Fitting an antibody to the KH-like domain of Der

A phenylalanine projects from a helix of the target, the KH-like domain of the GTPase Der from Saccharophagus degradans, and all three heavy-chain loops of an antibody Fv meet it. Nearby lie leucines, two glutamates and a histidine. Every structure and binding change described here is a computed prediction, not an observation.

Target: EKLNTNFLTKILEFAVSQHQPPLVNGRRIKLRYAHAGGQNPPIIVIHGNQTAAVPKNYVRYLEKIFRKELELHGTPIRFEFKSSE

Starting design: VH: EVQLVQSGAEVKKPGASVKVSCKASGYTDDAYIVHWVRQAPGQGLEWIGGITAMFRNTKYRQKFQGRVTMTADTSTSTVYMELSSLRSEDTAVYYCARRKIGYPLYGRGTYQVVWGQGTLVTVSS VL: DVQVTQSPSSLSASVGDRVTITCRSSQSSNEFLFVDFLSWYLHKPGKAPQLLIYEASNRASGVPDRFSGSGSGTDFTLTISSLQPEDFATYYCMQHVNGILTFGQGTKVEIK

Co-folded model of the target and the binder:
Amino acid sequence: EKLNTNFLTKILEFAVSQHQPPLVNGRRIKLRYAHAGGQNPPIIVIHGNQTAAVPKNYVRYLEKIFRKELELHGTPIRFEFKSSE
Amino acid sequence: EVQLVQSGAEVKKPGASVKVSCKASGYTDDAYIVHWVRQAPGQGLEWIGGITAMFRNTKYRQKFQGRVTMTADTSTSTVYMELSSLRSEDTAVYYCARRKIGYPLYGRGTYQVVWGQGTLVTVSS
Amino acid sequence: DVQVTQSPSSLSASVGDRVTITCRSSQSSNEFLFVDFLSWYLHKPGKAPQLLIYEASNRASGVPDRFSGSGSGTDFTLTISSLQPEDFATYYCMQHVNGILTFGQGTKVEIK
Repeated sequence: EKLNTNFLTKILEFAVSQHQPPLVNGRRIKLRYAHAGGQNPPIIVIHGNQTAAVPKNYVRYLEKIFRKELELHGTPIRFEFKSSE
Repeated sequence: EVQLVQSGAEVKKPGASVKVSCKASGYTDDAYIVHWVRQAPGQGLEWIGGITAMFRNTKYRQKFQGRVTMTADTSTSTVYMELSSLRSEDTAVYYCARRKIGYPLYGRGTYQVVWGQGTLVTVSS
Repeated sequence: DVQVTQSPSSLSASVGDRVTITCRSSQSSNEFLFVDFLSWYLHKPGKAPQLLIYEASNRASGVPDRFSGSGSGTDFTLTISSLQPEDFATYYCMQHVNGILTFGQGTKVEIK
């Protein structure tokens, strides 16, 4: 459970390091950590700030990275975004 | 170090099913995949399919689709492969092979594949 | 479907010989992070397969340095620089593409 959060967060950190989220209102969207939210279908919960503003093309980018790293070939992933702000 | 122990040899008749277990010992998390590979007499290695433990996502070689089911019990660190409608050509040694997922990113520098000892399944009339 | 073809299917060589086995895939596996997901395995009767090379060129732990892998994209080579008596085995390349593992047909190496 903790190990799943650590692992998923490392995938998120890699994804952000390769392609940062955009600025919204002069402030960069920050994605802080990820954890599992469900198994069937796979749900990945991402916490950060301004997460409601994450564009659809960035969500598709995240899906590509996570699907590859989790080896979920042919399986749809769902993201749930949570924001502290 | 993770070690894999498979269930014992099986003798089955055509049309029956077989369920082979693969139990991991040692400290593990759910970030792994188990592949099943077989070798029939006089033949090469043939991948059957794989299952990820975290989401229990499965992928099967097309020729086995509909006859194979893989399941995982993470509480016992055991993965199962069930093959149904057995035929004589299914006679083979069946291996499980386990590795961490997140390759190449997460598993880079620690890449390891651990193999079970193999389970002979004999299908005879 | 990915198709993986090894050459030769078998060979006979003397101790000390340089042995080269080739592996050709119908599809590249390196689109993500530019890593070739191509492995080489050694398999002896009655034993589980043994990983020799991963990511086309990285030797697995405990594998002698006479084994080397090379190549990229769709063309790969396993080289044994100086064949030893314990190297009698069947060798397989294996490619991972989109969750599917595909083994080559194998190369049986016999020592004269």

Numbering is sequential along each chain. Replacements are always in the antibody.

Round 1 makes heavy-chain F55Q in CDR-H2, where the ring rests against target G38, Q39, P42, L70 and L72. Next to the starting design, the variant is predicted to bind far worse. No reliable pose emerges, but a polar amide is probably a poor substitute for a ring among proline and leucines.

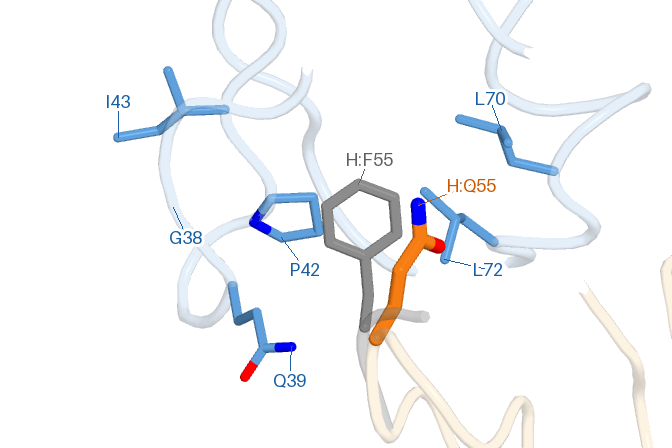
Heavy-chain F55Q is overlaid on the earlier pose, with the old side chain gray, the new one orange, and target residues including P42, L70 and L72 blue. These views use one predicted model apiece and draw its polar contacts as dashes; the discussion ignores those that don't recur across predictions.

Round 2 makes heavy-chain F55S+G102R+P104Y. Besides the ring, it replaces two CDR-H3 residues: G102, which shares a backbone hydrogen bond with target E69, and P104, which grazes that glutamate. The modelled interaction suffers greatly, leaving no dependable pose. Serine would cover little of the ring's patch, though any of the three could contribute.

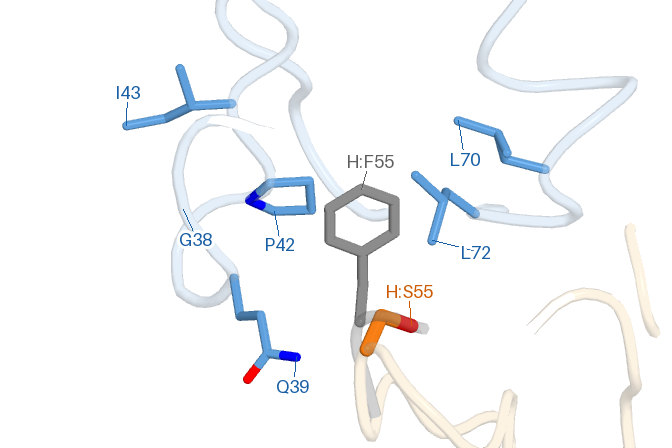
Heavy-chain F55S is overlaid on the earlier pose near target P42, L70 and L72.

Round 3 joins heavy-chain F55V+N57F to light-chain F37Y. Beside the ring, heavy-chain N57 touches target L72 and hydrogen-bonds to T75, while light-chain F37 leans on target K68. The prediction is a large impairment. The pose is uncertain, and the replacements' effects cannot be separated.

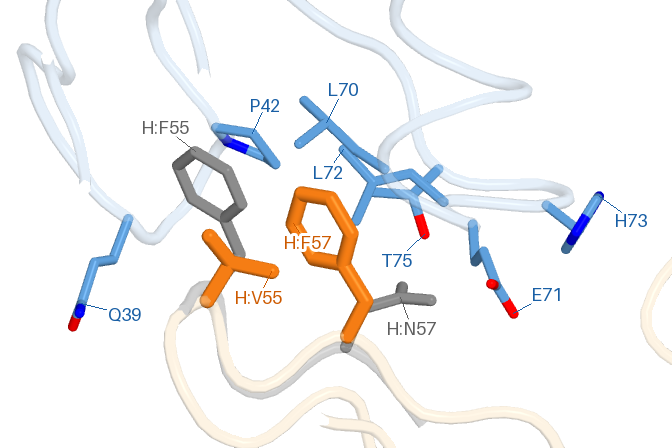
Heavy-chain F55V+N57F is overlaid on the earlier pose near target P42, L72 and T75.

Round 4 makes heavy-chain F55R alone, at the same proline and leucine patch. This variant is expected to bind far worse than the starting design, and it cannot be placed reliably. Arginine is large but charged, so size alone seems insufficient here.

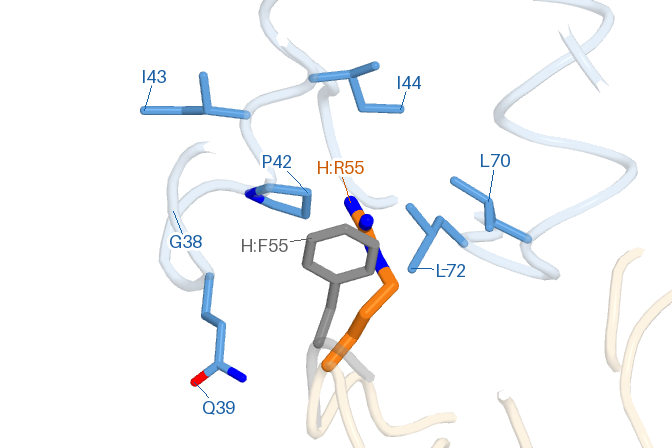
Heavy-chain F55R is overlaid on the earlier pose near target P42, I44 and L70.

Round 5 combines heavy-chain F55L with light-chain F32D+G99Q. Light-chain F32 covers target I65, K68 and E69, and the light-chain G99 backbone bonds to target H73. The predicted interaction suffers severely, with no trustworthy pose. Leucine may fit the ring's place poorly, or the aspartate may repel target E69.

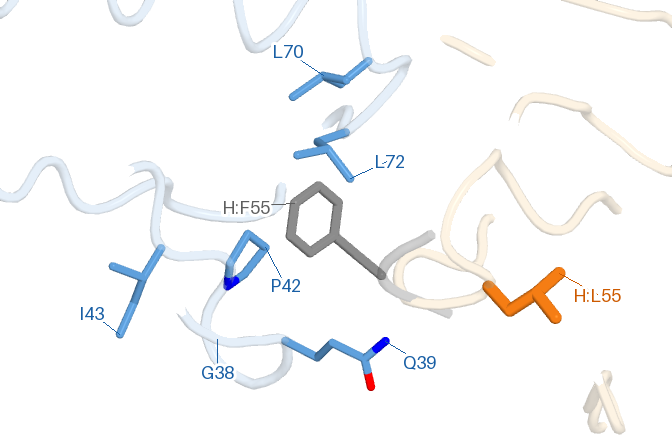
Heavy-chain F55L is overlaid on the earlier pose near target P42, L70 and L72.

Round 6 combines heavy-chain D29Y+F55Q with light-chain N98Q. The old aspartate touches target L3, and the asparagine brushes target H73. A large impairment is probable, and the pose is again unresolved. F55Q was damaging alone and could account for this.

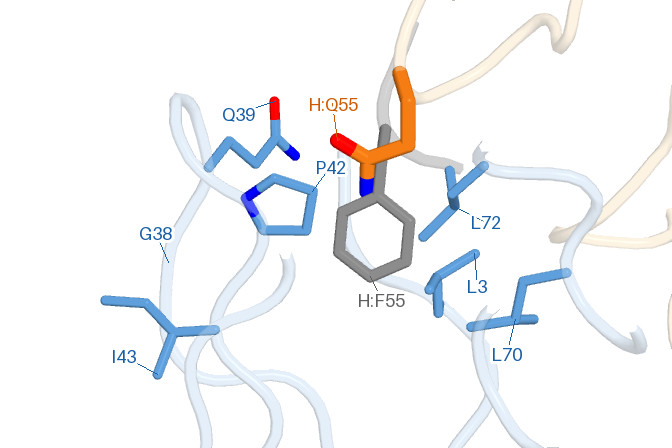
Heavy-chain F55Q is shown with target L3, P42, L70 and L72.

Round 7 makes heavy-chain N57V, replacing the asparagine that lies on target L72 and bonds to T75. Next to the starting design, the variant is predicted to bind far better, and it becomes the best design so far. Valine packs against both residues, while heavy-chain F55 loses contact with target Q39. Nonpolar contact with the leucine and threonine is apparently worth more than the hydrogen bond, perhaps because burying an amide means stripping away its water.

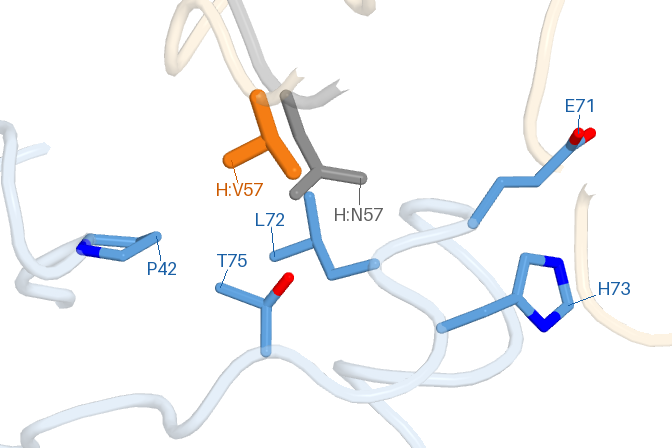
Heavy-chain N57V is shown with target P42, L72 and T75.

Round 8 adds heavy-chain I101L and light-chain E31D+F32S. The isoleucine touches target F7, L70 and E71, the glutamate has no lasting contact, and the phenylalanine now lies on target K64 and K68. The modelled interaction is essentially unaffected, so nothing is kept. Leucine retains the same partners, serine only grazes target K68, and light-chain F34 reaches target H73. The light-chain F32 ring may be dispensable.

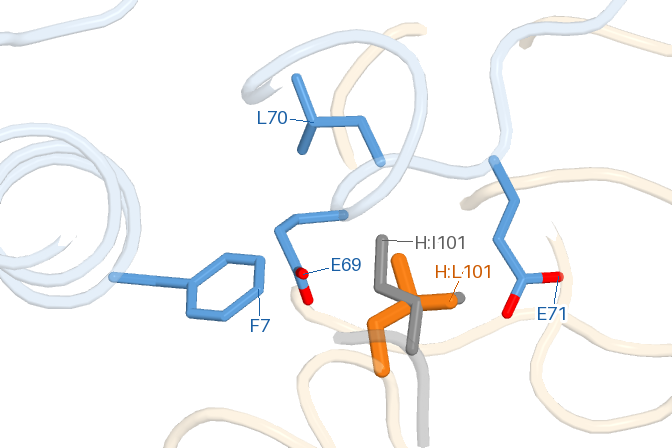
Heavy-chain I101L is shown with target F7, L70 and E71.

Round 9 makes heavy-chain R99K+I101L+P104Q. The arginine forms a salt bridge with target E71, the isoleucine meets target F7, L70 and E71, and the proline skims target E69. The prediction is an improvement, and all three are carried forward. Lysine and leucine preserve the old contacts, while glutamine lies against target F14 and E69, adding a backbone hydrogen bond to the latter. Heavy-chain V57 also gains target P42, and heavy-chain L105 gains target F7. Glutamine's reach is a possible explanation, but its effect is not isolated.

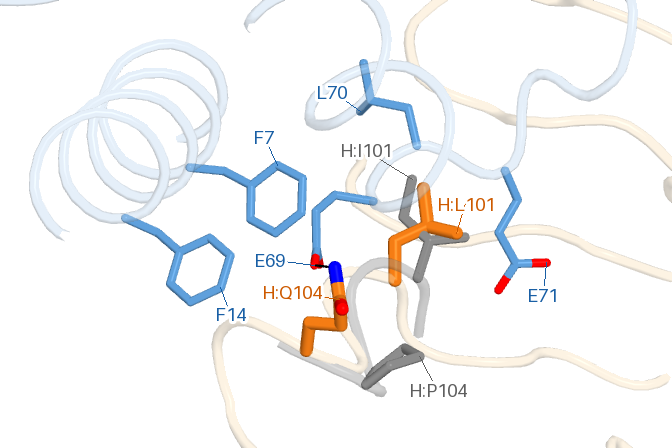
Heavy-chain I101L+P104Q is shown with target F7, F14, E69, L70 and E71.

Round 10 combines heavy-chain A31L+M54I with light-chain F34G. The alanine touches target F7, the methionine touches target N4 and L8 and bonds through its backbone to Q39, and the phenylalanine has no stable contact. Next to the best design so far, the variant is predicted to bind worse and is dropped. Leucine stays on target F7, and isoleucine adds target L70 but loses the Q39 bond. Despite gains elsewhere, heavy-chain Y27, D29 and D30 lose their packing on target L3 and N4, suggesting that added bulk or branching displaces CDR-H1.

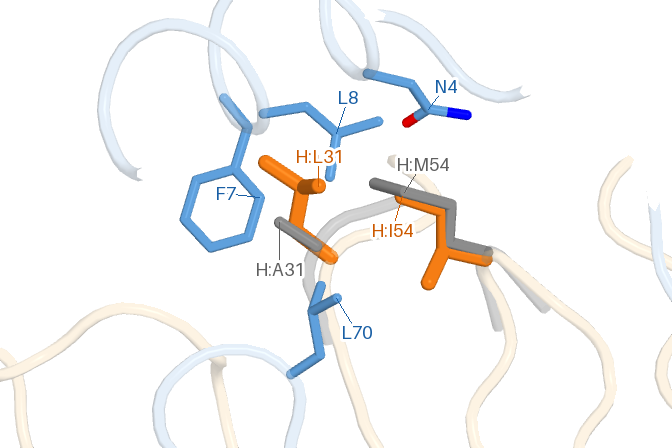
Heavy-chain A31L+M54I is shown with target N4, F7, L8 and L70.

Round 11 combines heavy-chain R56S with light-chain F32S+N98T. The arginine and asparagine only brush target Q39 and H73, respectively, while the ring rests on target K64 and K68. The computed interaction is about unchanged, and the variant is set aside. Light-chain S32 makes a backbone hydrogen bond to target K68. New contacts at target F7, K10 and H73 may offset losses at L3 and N4.

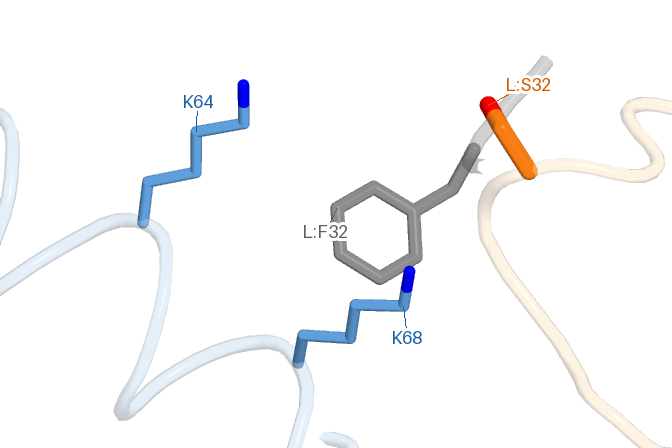
Light-chain F32S is shown with target K64 and K68.

Round 12 makes heavy-chain V34L+T52V+Y106F. The valine has no regular target contact, the threonine touches target L72, and the tyrosine touches target F7. An improvement is predicted, giving a new best design so far. Heavy-chain L34 stays off the target, V52 keeps target L72, and heavy-chain F106 adds target K10. Elsewhere, packing grows at target I11 and K68 as backbone bonds to Q39 and E69 disappear. Shedding two hydroxyls plausibly suits these nonpolar surfaces, although no single replacement can be credited.

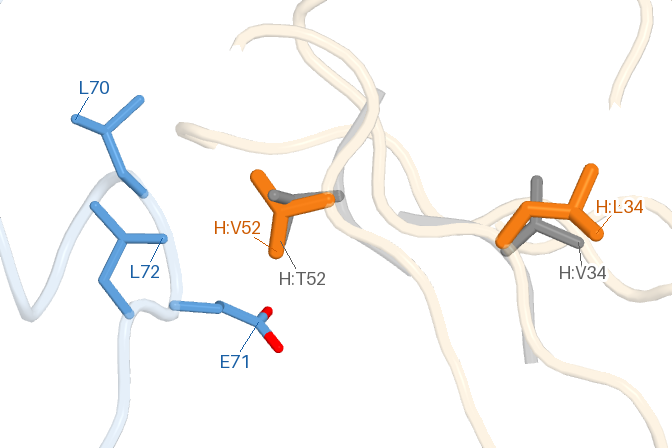
Heavy-chain V34L+T52V is shown with target L70, E71 and L72.

Round 13 makes light-chain F32L+H96V+N98I. The phenylalanine lies on target K64 and K68, the histidine packs and hydrogen-bonds with target H73, and the asparagine just reaches that residue. The prediction is a wash, and nothing is kept. Leucine and valine make no lasting contact, and isoleucine remains marginal, so the lost contacts seem to contribute little.

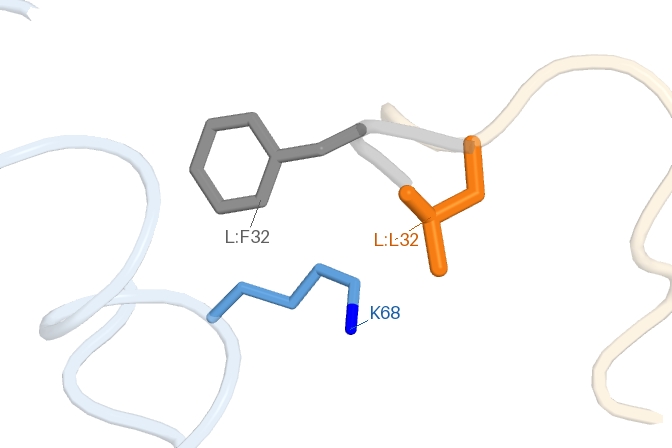
Light-chain F32L is shown near target K68, with the old binder overlaid on the new pose.

Round 14 makes heavy-chain F55L+R56E+L101F. The ring now sits on target A36, P42, I44 and L70, the arginine on target Q39, and the leucine on target L70 and E71. The variant is expected to bind far worse than the best design so far and is discarded. The antibody adopts a different pose: heavy-chain L55 meets target H19, N57 and Y61, heavy-chain F101 meets target K68, and the glutamate has no steady partner. Removing one central ring and inserting another may spoil the original fit.

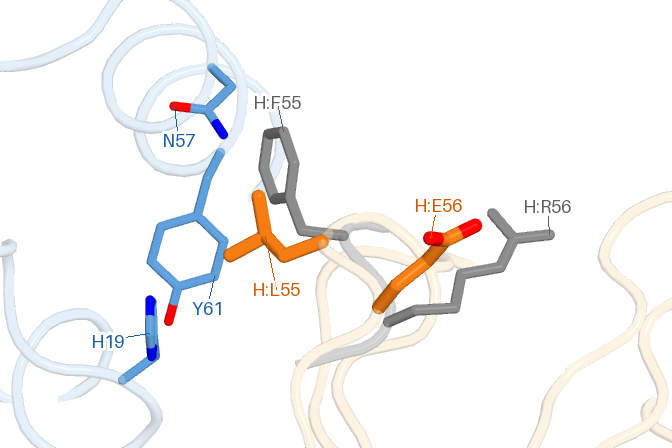
Heavy-chain F55L+R56E is shown with target H19, N57 and Y61, with the old binder overlaid on the new pose.

Round 15 combines heavy-chain R56G+Q104P with light-chain F32S. The arginine touches target Q39, the glutamine now hydrogen-bonds to target K68, and the ring covers target K64 and K68. The predicted interaction is largely unaffected, and the replacements are not kept. Those contacts mostly vanish and heavy-chain D30 leaves target N4, while heavy-chain M54 gains target Q39 and L70. Glutamine at heavy-chain 104 therefore appears inessential in this setting.

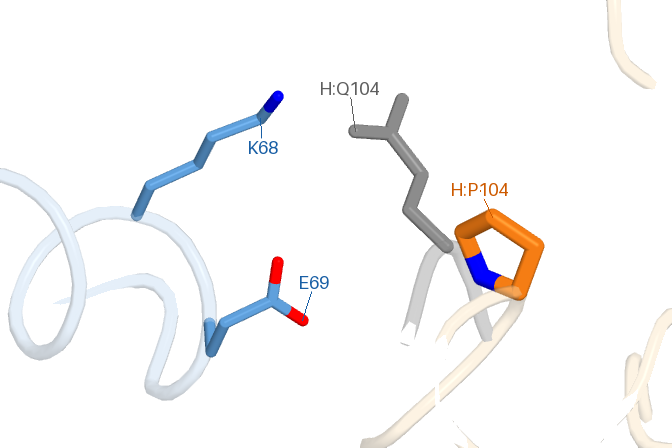
Heavy-chain Q104P is shown with target K68 and E69.

The best design overall comes from round 12. It carries heavy-chain V34L+T52V+N57V+R99K+I101L+P104Q+Y106F with an unchanged light chain, and is predicted to bind far better than the start, through a confidently modelled interface.

Final design: VH: EVQLVQSGAEVKKPGASVKVSCKASGYTDDAYILHWVRQAPGQGLEWIGGIVAMFRVTKYRQKFQGRVTMTADTSTSTVYMELSSLRSEDTAVYYCARKKLGYQLFGRGTYQVVWGQGTLVTVSS VL: DVQVTQSPSSLSASVGDRVTITCRSSQSSNEFLFVDFLSWYLHKPGKAPQLLIYEASNRASGVPDRFSGSGSGTDFTLTISSLQPEDFATYYCMQHVNGILTFGQGTKVEIK

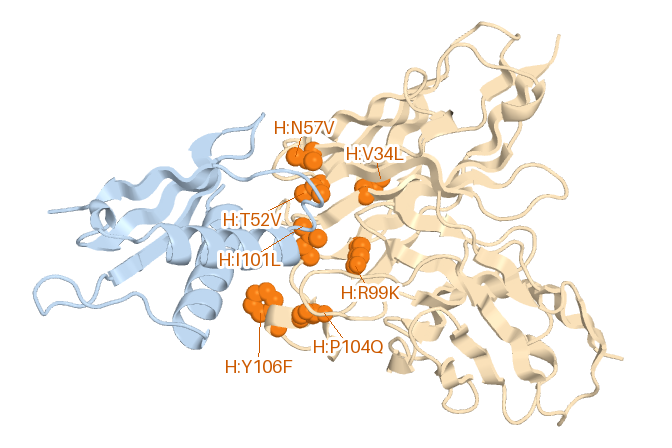
The final complex shows the target in pale blue and the antibody in pale orange, with side chains that differ from the start as orange spheres.

The predictions favor a nonpolar heavy-chain surface over target P42, L70 and L72: phenylalanine at 55, valine at 57, and leucine or isoleucine at 101. Valine at 57 is the one gain shown in isolation, while valine at 52 and phenylalanine at 106, the latter against target F7, are supported as part of a group. The favored designs also keep a positive charge at heavy-chain 99 for target E71, and heavy-chain L105 against target F14. Heavy-chain 56 and 104 and light-chain 32, 96 and 98 appear more forgiving. The predictions argue against enlarging heavy-chain A31 together with branching at 54, and above all against replacing heavy-chain F55, since every variant lacking that ring fares far worse.